The target was the J domain of the co-chaperone protein HscB homolog from Colwellia psychrerythraea. Its binding site was a stretch of helix together with nearby loop residues, and the binder was a nanobody (VHH).

Target sequence: NYFQLFNIEVSFDVDLQQLSSSYQTLQKTVHPDKFAHASEQEQRIAVQKSAQINDAYQTLKNPLQRAEYILVQ

Starting nanobody: EVQLVESGGGLVQPGGSLRLSCAASGGTLSGGPVGWFRQAPGKEREFVAAIIVSRGLTAYADSVKGRFTISADNSKNTAYLQMNSLKPEDTAVYYCAKQVAPNEYDWGQGTLVTVSS

The predicted pose of the binder on its target:
Amino acid sequence: NYFQLFNIEVSFDVDLQQLSSSYQTLQKTVHPDKFAHASEQEQRIAVQKSAQINDAYQTLKNPLQRAEYILVQ
Amino acid sequence: EVQLVESGGGLVQPGGSLRLSCAASGGTLSGGPVGWFRQAPGKEREFVAAIIVSRGLTAYADSVKGRFTISADNSKNTAYLQMNSLKPEDTAVYYCAKQVAPNEYDWGQGTLVTVSS
């Protein structure tokens, strides 16, 4: 789930600074620098993972979207 | 455009009850989540309760479970928060919110609840 992705506890209230820090750390693991010499398929996977990380971040960053996510899981 | 107006706040003694209303105009409360949040002086706004009427789902912050109940009446385009067994720590401005699109929310102006002797 999105909370596990950012290594934070499931909660309706989230420390936005901690969430942002976790987000930035995860995006570094899929940064183009790390895949400059990788295959085209590995580069596509990295881009896909980066988009997934961003989508999860946007969901948990917003308090009402976060509440909806928790409710429908 | 959708406008949200909270009402029902006031001064109440510990152990008392209040019912908050969130009336929508210019649009509907159907479709997405409706939530109640609160902000005490000097503190960050915190989650209280949410409802997704179409899915029959409700959620509550641990601090209010068993005491507060969220509901909605689509025919009146209004959401409610029934607050029982109120405590001084429940003192806050209470806001309702409605998601109208991805990352787009309408918020009410708030209604003050004071729980004090």

Residues are numbered sequentially along each chain, not by an antibody scheme. All structures and effects on binding described here were computed, and none was measured in a laboratory.

The target's helix displayed nonpolar P63, L64, A67, L71 and V72 alongside polar Q65 and acidic E68, while its loops supplied F12, D13 and N62. The starting nanobody met this surface with all three CDR loops and with framework residues, notably F37 and F47. Each step below applied one or two mutations to the working design, meaning the best nanobody up to that point.

Against the target, the Q99L form was predicted to perform worse than the starting design. Q99, in CDR3, had rested against the target's L64 and Q65. Leucine is similar in size but lacks the amide, so polarity may have mattered here, although the variant gave no reliable complex to inspect. Q99 was retained.

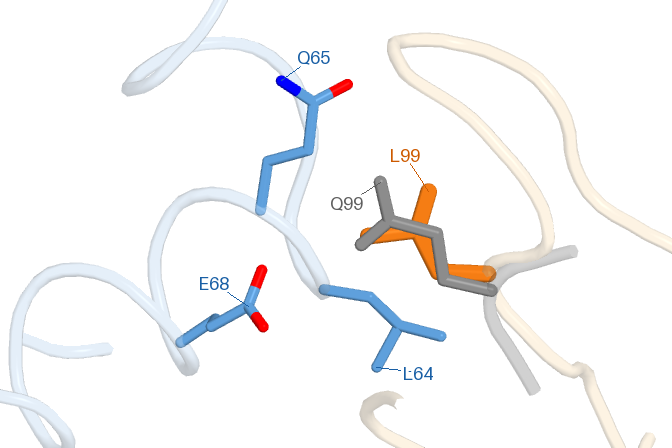
Q99L near target L64, Q65 and E68, with the old side chain in gray, the new one in orange and target residues in blue. These views use one predicted model apiece and draw its polar contacts as dashes; some don't hold up in repeat predictions, and the text doesn't count them.

After G35L and A50L, predicted binding deteriorated sharply. G35 in CDR1 had only grazed the target's L64, as A50 in CDR2 had grazed its A67 and L71. Such light contact can suggest room to fill, but with both leucines the nanobody could not be placed with confidence. Crowding at either position was a possible cause, and the pair was discarded.

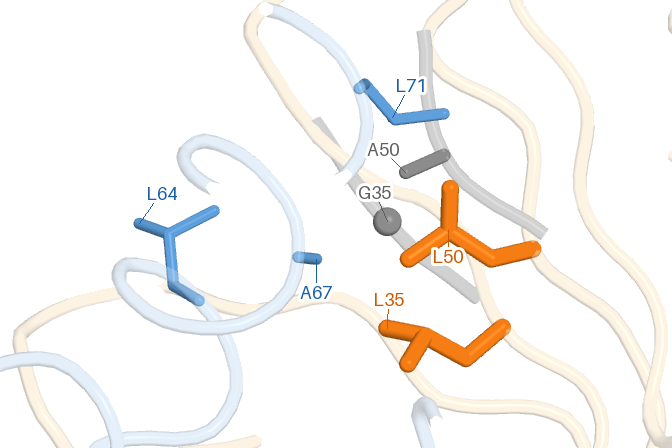
G35L and A50L beside target L64, A67 and L71.

The next variant combined P33I with Q99K and was predicted to be the stronger binder. In CDR1, I33 kept proline's contacts with target L64 and E68 and also reached A67. K99 left the target's L64 and Q65 to lie against E68 and form a salt bridge with it, while the nanobody's N103 gained a hydrogen bond to target Q65. Both broader nonpolar contact and charge pairing plausibly helped, but this step could not separate them. The double mutant became the working design.

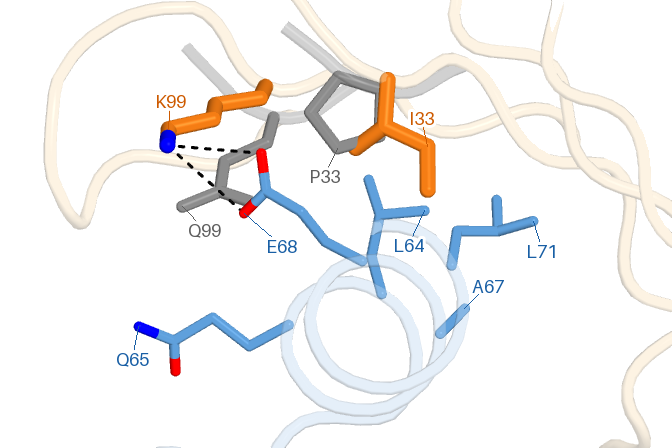
P33I and Q99K with target L64, Q65, A67, E68 and L71.

The nanobody bearing G35F was expected to stick less well than the working design. Where glycine had scarcely met target L64, the ring lay against L64, A67 and E68, and the nanobody's A97, N103 and W107 picked up contacts too. However, I33 lost its hold on target L64 and A67, and F47 lost its backbone hydrogen bond to target D13. The ring seemed to gain its contacts by displacing useful ones, and glycine stayed.

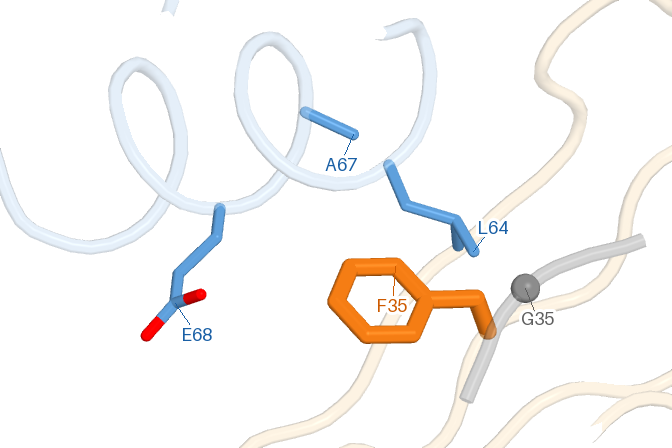
G35F beside target L64, A67 and E68.

The computed outcome of G35R with R55M was a large loss of binding. R55, in CDR2, had leaned on target V72, and G35 had sat at the edge of target L64. No dependable arrangement emerged for the variant. A long, charged side chain beside that leucine could have been costly, though the methionine might have shared the blame. Neither mutation was kept.

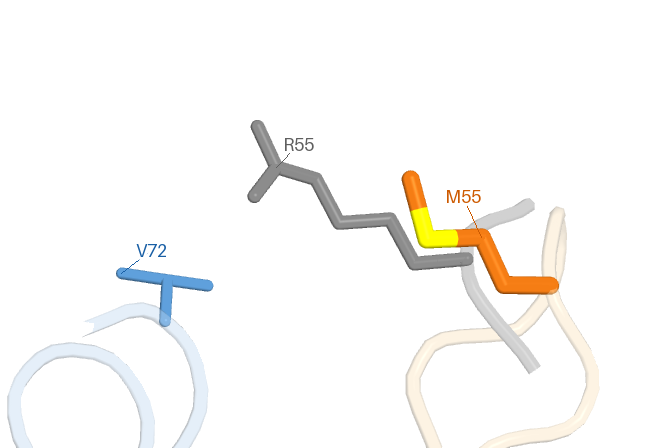
R55M near target V72, with the variant overlaid on the earlier design's pose.

Relative to the working design, A59M with K99R weakened the modelled association. A59 in CDR2 had contacted target F12 and L71, and methionine added A67 and I70. R99 preserved the salt bridge to target E68 but rested against Q65 instead. The nanobody's N103 gained hydrogen bonds, and its E46 moved away from the similarly charged target D13. Against these apparent gains, F47 lost both its contact with target A67 and its backbone hydrogen bond to D13. Disturbing this framework residue may have outweighed the rest, and the pair was dropped.

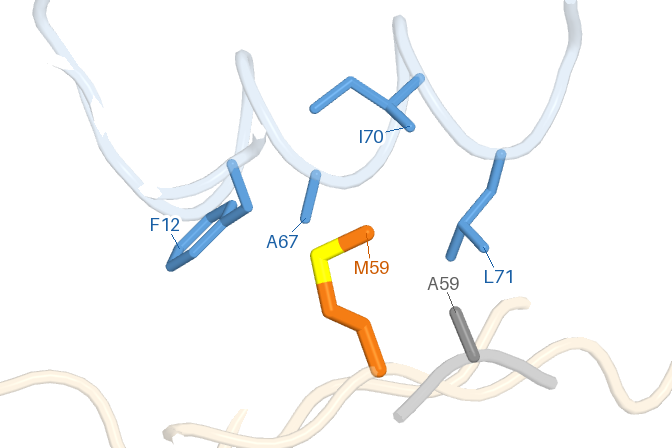
A59M among target F12, A67, I70 and L71.

The form carrying G35L and A59E performed far worse than the working design in the prediction, and its position on the target was uncertain. Glutamate introduced a charge where alanine had met the target's nonpolar F12 and L71, while leucine added bulk near target L64. Either could have been responsible, and both were set aside.

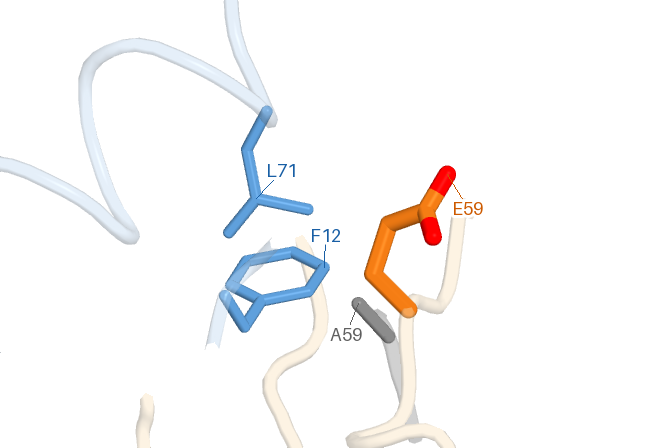
A59E beside target F12 and L71.

After T58I, predicted binding improved. This CDR2 position made only glancing contact with target L71, whether as threonine or isoleucine, and the nanobody's N103 lost its hydrogen bond to target Q65. The contacts therefore did not explain the gain. T58I joined P33I and Q99K in the working design.

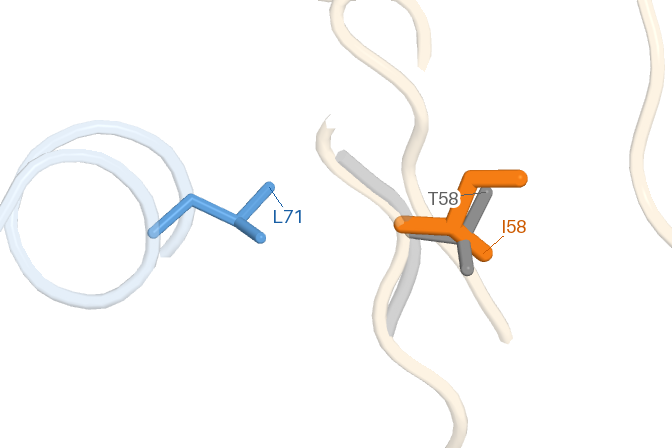
T58I near target L71.

The A50Y variant, built from this new working design, was modelled as much the weaker binder. Alanine had just brushed target L71, and tyrosine yielded no trustworthy complex. Because this mutation came alone, it suggested more directly that position 50 had little room for a large side chain. Alanine remained.

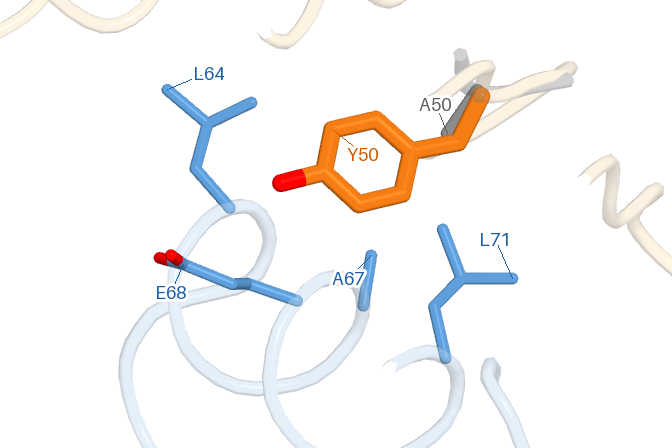
A50Y with target L64, A67, E68 and L71.

With L57A and A59V, the nanobody was predicted to hold the target far less well. Both original CDR2 residues had pressed against target L71, with A59 also meeting F12, and the variant could not be reliably positioned. Shortening L57 may have removed useful nonpolar contact, or branched valine may have fitted poorly at position 59. The working design was unchanged.

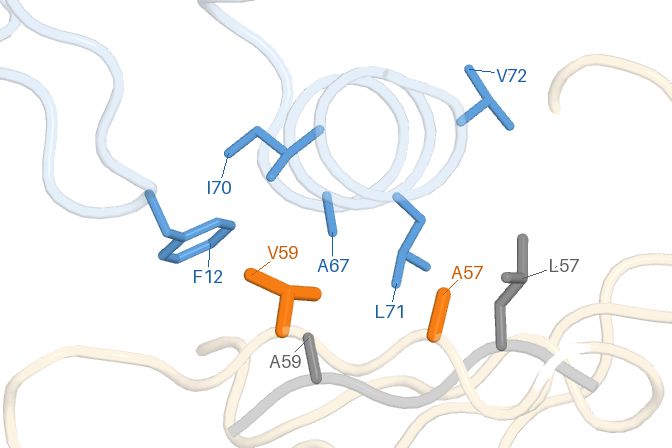
L57A and A59V with target F12, A67, I70, L71 and V72.

For G35L with Y105K, the predicted result was a steep loss of engagement. Y105 in CDR3, initially hydrogen-bonded to target N62, by now lay against L64 and Q65 and formed a hydrogen bond to E68. Lysine could in principle pair with that glutamate, but no credible bound structure was obtained. Since G35L came along, the loss could not be assigned to lysine, and neither was carried forward.

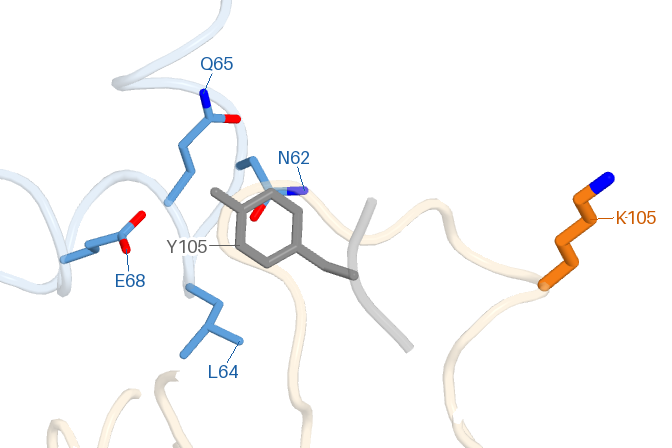
Y105K near target N62, L64, Q65 and E68, with the variant superimposed on the earlier design's pose.

Compared with the working design, I33R greatly weakened the computed association and left the binding geometry unresolved. Isoleucine had fitted against target L64, A67 and E68. Although the nearby glutamate might seem to invite arginine, this position appeared better served by a compact nonpolar side chain, perhaps because the nanobody's K99 already paired with that charge. I33 was kept.

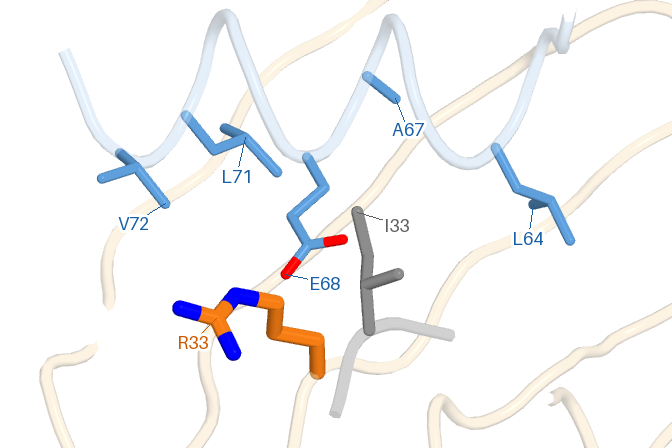
I33R with target L64, A67, E68, L71 and V72.

The G35N form was predicted to perform far worse than the working design, with no convincing placement on the target. Even a modest polar side chain thus seemed unwelcome where glycine had skimmed target L64. Burying an amide without hydrogen-bond partners is costly, which might explain why asparagine lost a defined complex whereas the larger, nonpolar phenylalanine had kept one. Glycine again stayed.

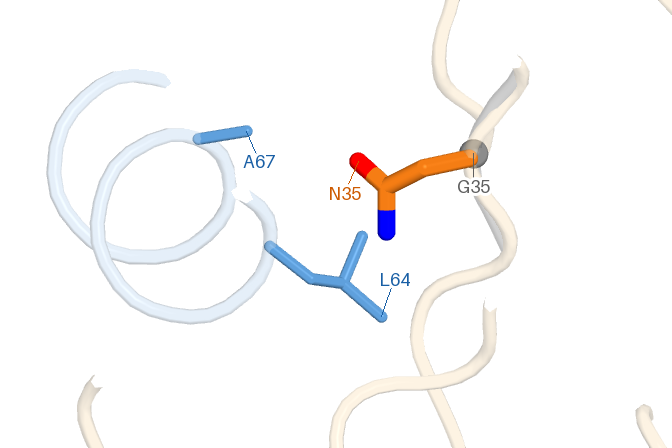
G35N near target L64 and A67, with the variant laid over the earlier design's pose.

After Y105F, modelled binding remained comparable. Phenylalanine lacked the hydroxyl and lost the hydrogen bond to target E68, but it kept the contacts with L64 and Q65 and added N62. Target Q65 also gained a contact with the nanobody's K99 and hydrogen bonds with its N103, which may have compensated. With no clear advantage, the working design kept tyrosine.

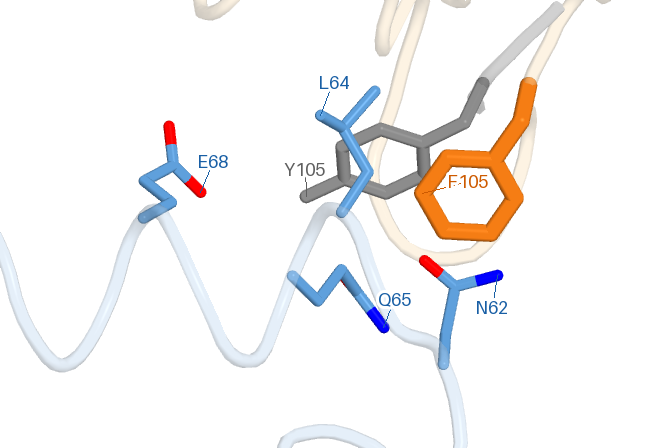
Y105F beside target N62, L64, Q65 and E68.

The Y105L variant was predicted to be neither stronger nor weaker than the working design. Leucine stayed on target L64 and exchanged tyrosine's contacts with Q65 and E68 for N62 and P63. The nanobody's K99 shifted its packing from target E68 to Q65, and N103 again formed hydrogen bonds to Q65. An aromatic ring therefore seemed dispensable here, but the mutation was not adopted.

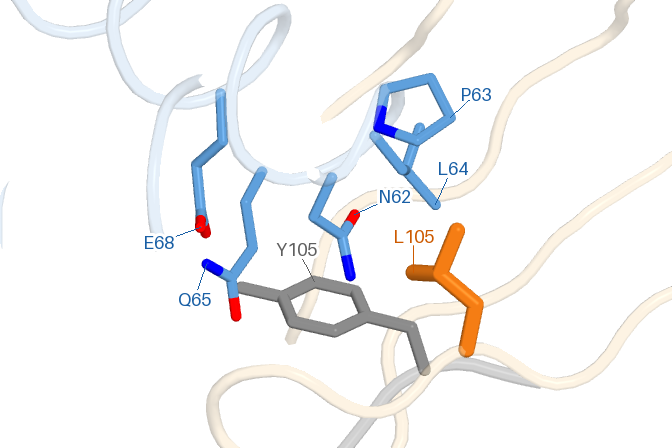
Y105L with target N62, P63, L64, Q65 and E68.

The nanobody bearing L57D and A59V was expected to stick far worse than the working design, and no reliable complex was found. Aspartate placed a charge where leucine had covered target L71, and valine enlarged the residue facing F12 and L71. Both L57 variants had included A59V, so the valine remained as plausible a cause as the loss of leucine. The pair was rejected.

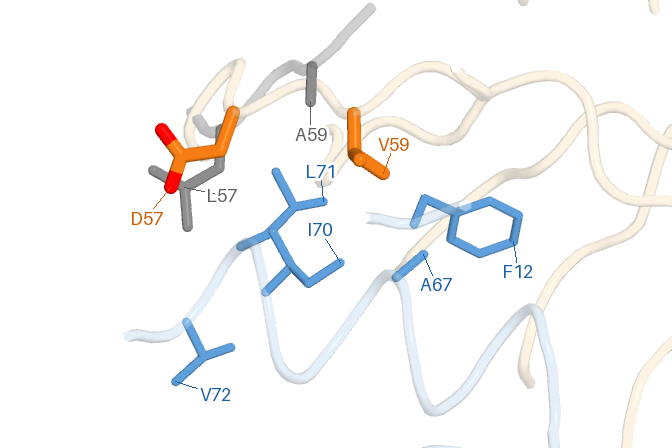
L57D and A59V with target F12, A67, I70, L71 and V72.

The best design overall carried P33I, T58I and Q99K. It was predicted to bind far better than the starting nanobody, with moderate confidence in the modelled interface.

Final nanobody: EVQLVESGGGLVQPGGSLRLSCAASGGTLSGGIVGWFRQAPGKEREFVAAIIVSRGLIAYADSVKGRFTISADNSKNTAYLQMNSLKPEDTAVYYCAKKVAPNEYDWGQGTLVTVSS

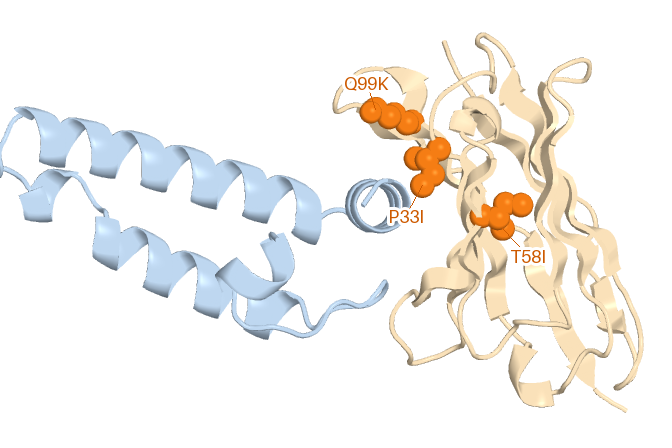
The whole final complex, with the target in pale blue, the nanobody in pale orange and the side chains that differ from the start as orange spheres.

For this target, the predictions favored close nonpolar coverage of the helix, with a positive partner for its E68. In the nanobody, I33 covered target L64 and A67 while K99 supplied the salt bridge, a benefit seen only as a pair. Framework F37 and W107 met target P63, and F47 met F12 and A67 while making a backbone hydrogen bond to D13. The nanobody's nonpolar I52, L57 and small A59 gathered around target L71. Isoleucine was preferred to threonine at position 58 for reasons the contacts did not reveal, and position 105 accepted tyrosine, phenylalanine or leucine about equally.

The predictions argued against replacing the nanobody's G35, enlarging A50 or putting arginine at position 33. Changes to L57 and A59 also fared poorly, though they were tested only in combinations. Extra contacts were not enough in themselves: both variants that added them while losing the backbone hydrogen bond between F47 and target D13 were predicted to bind less well.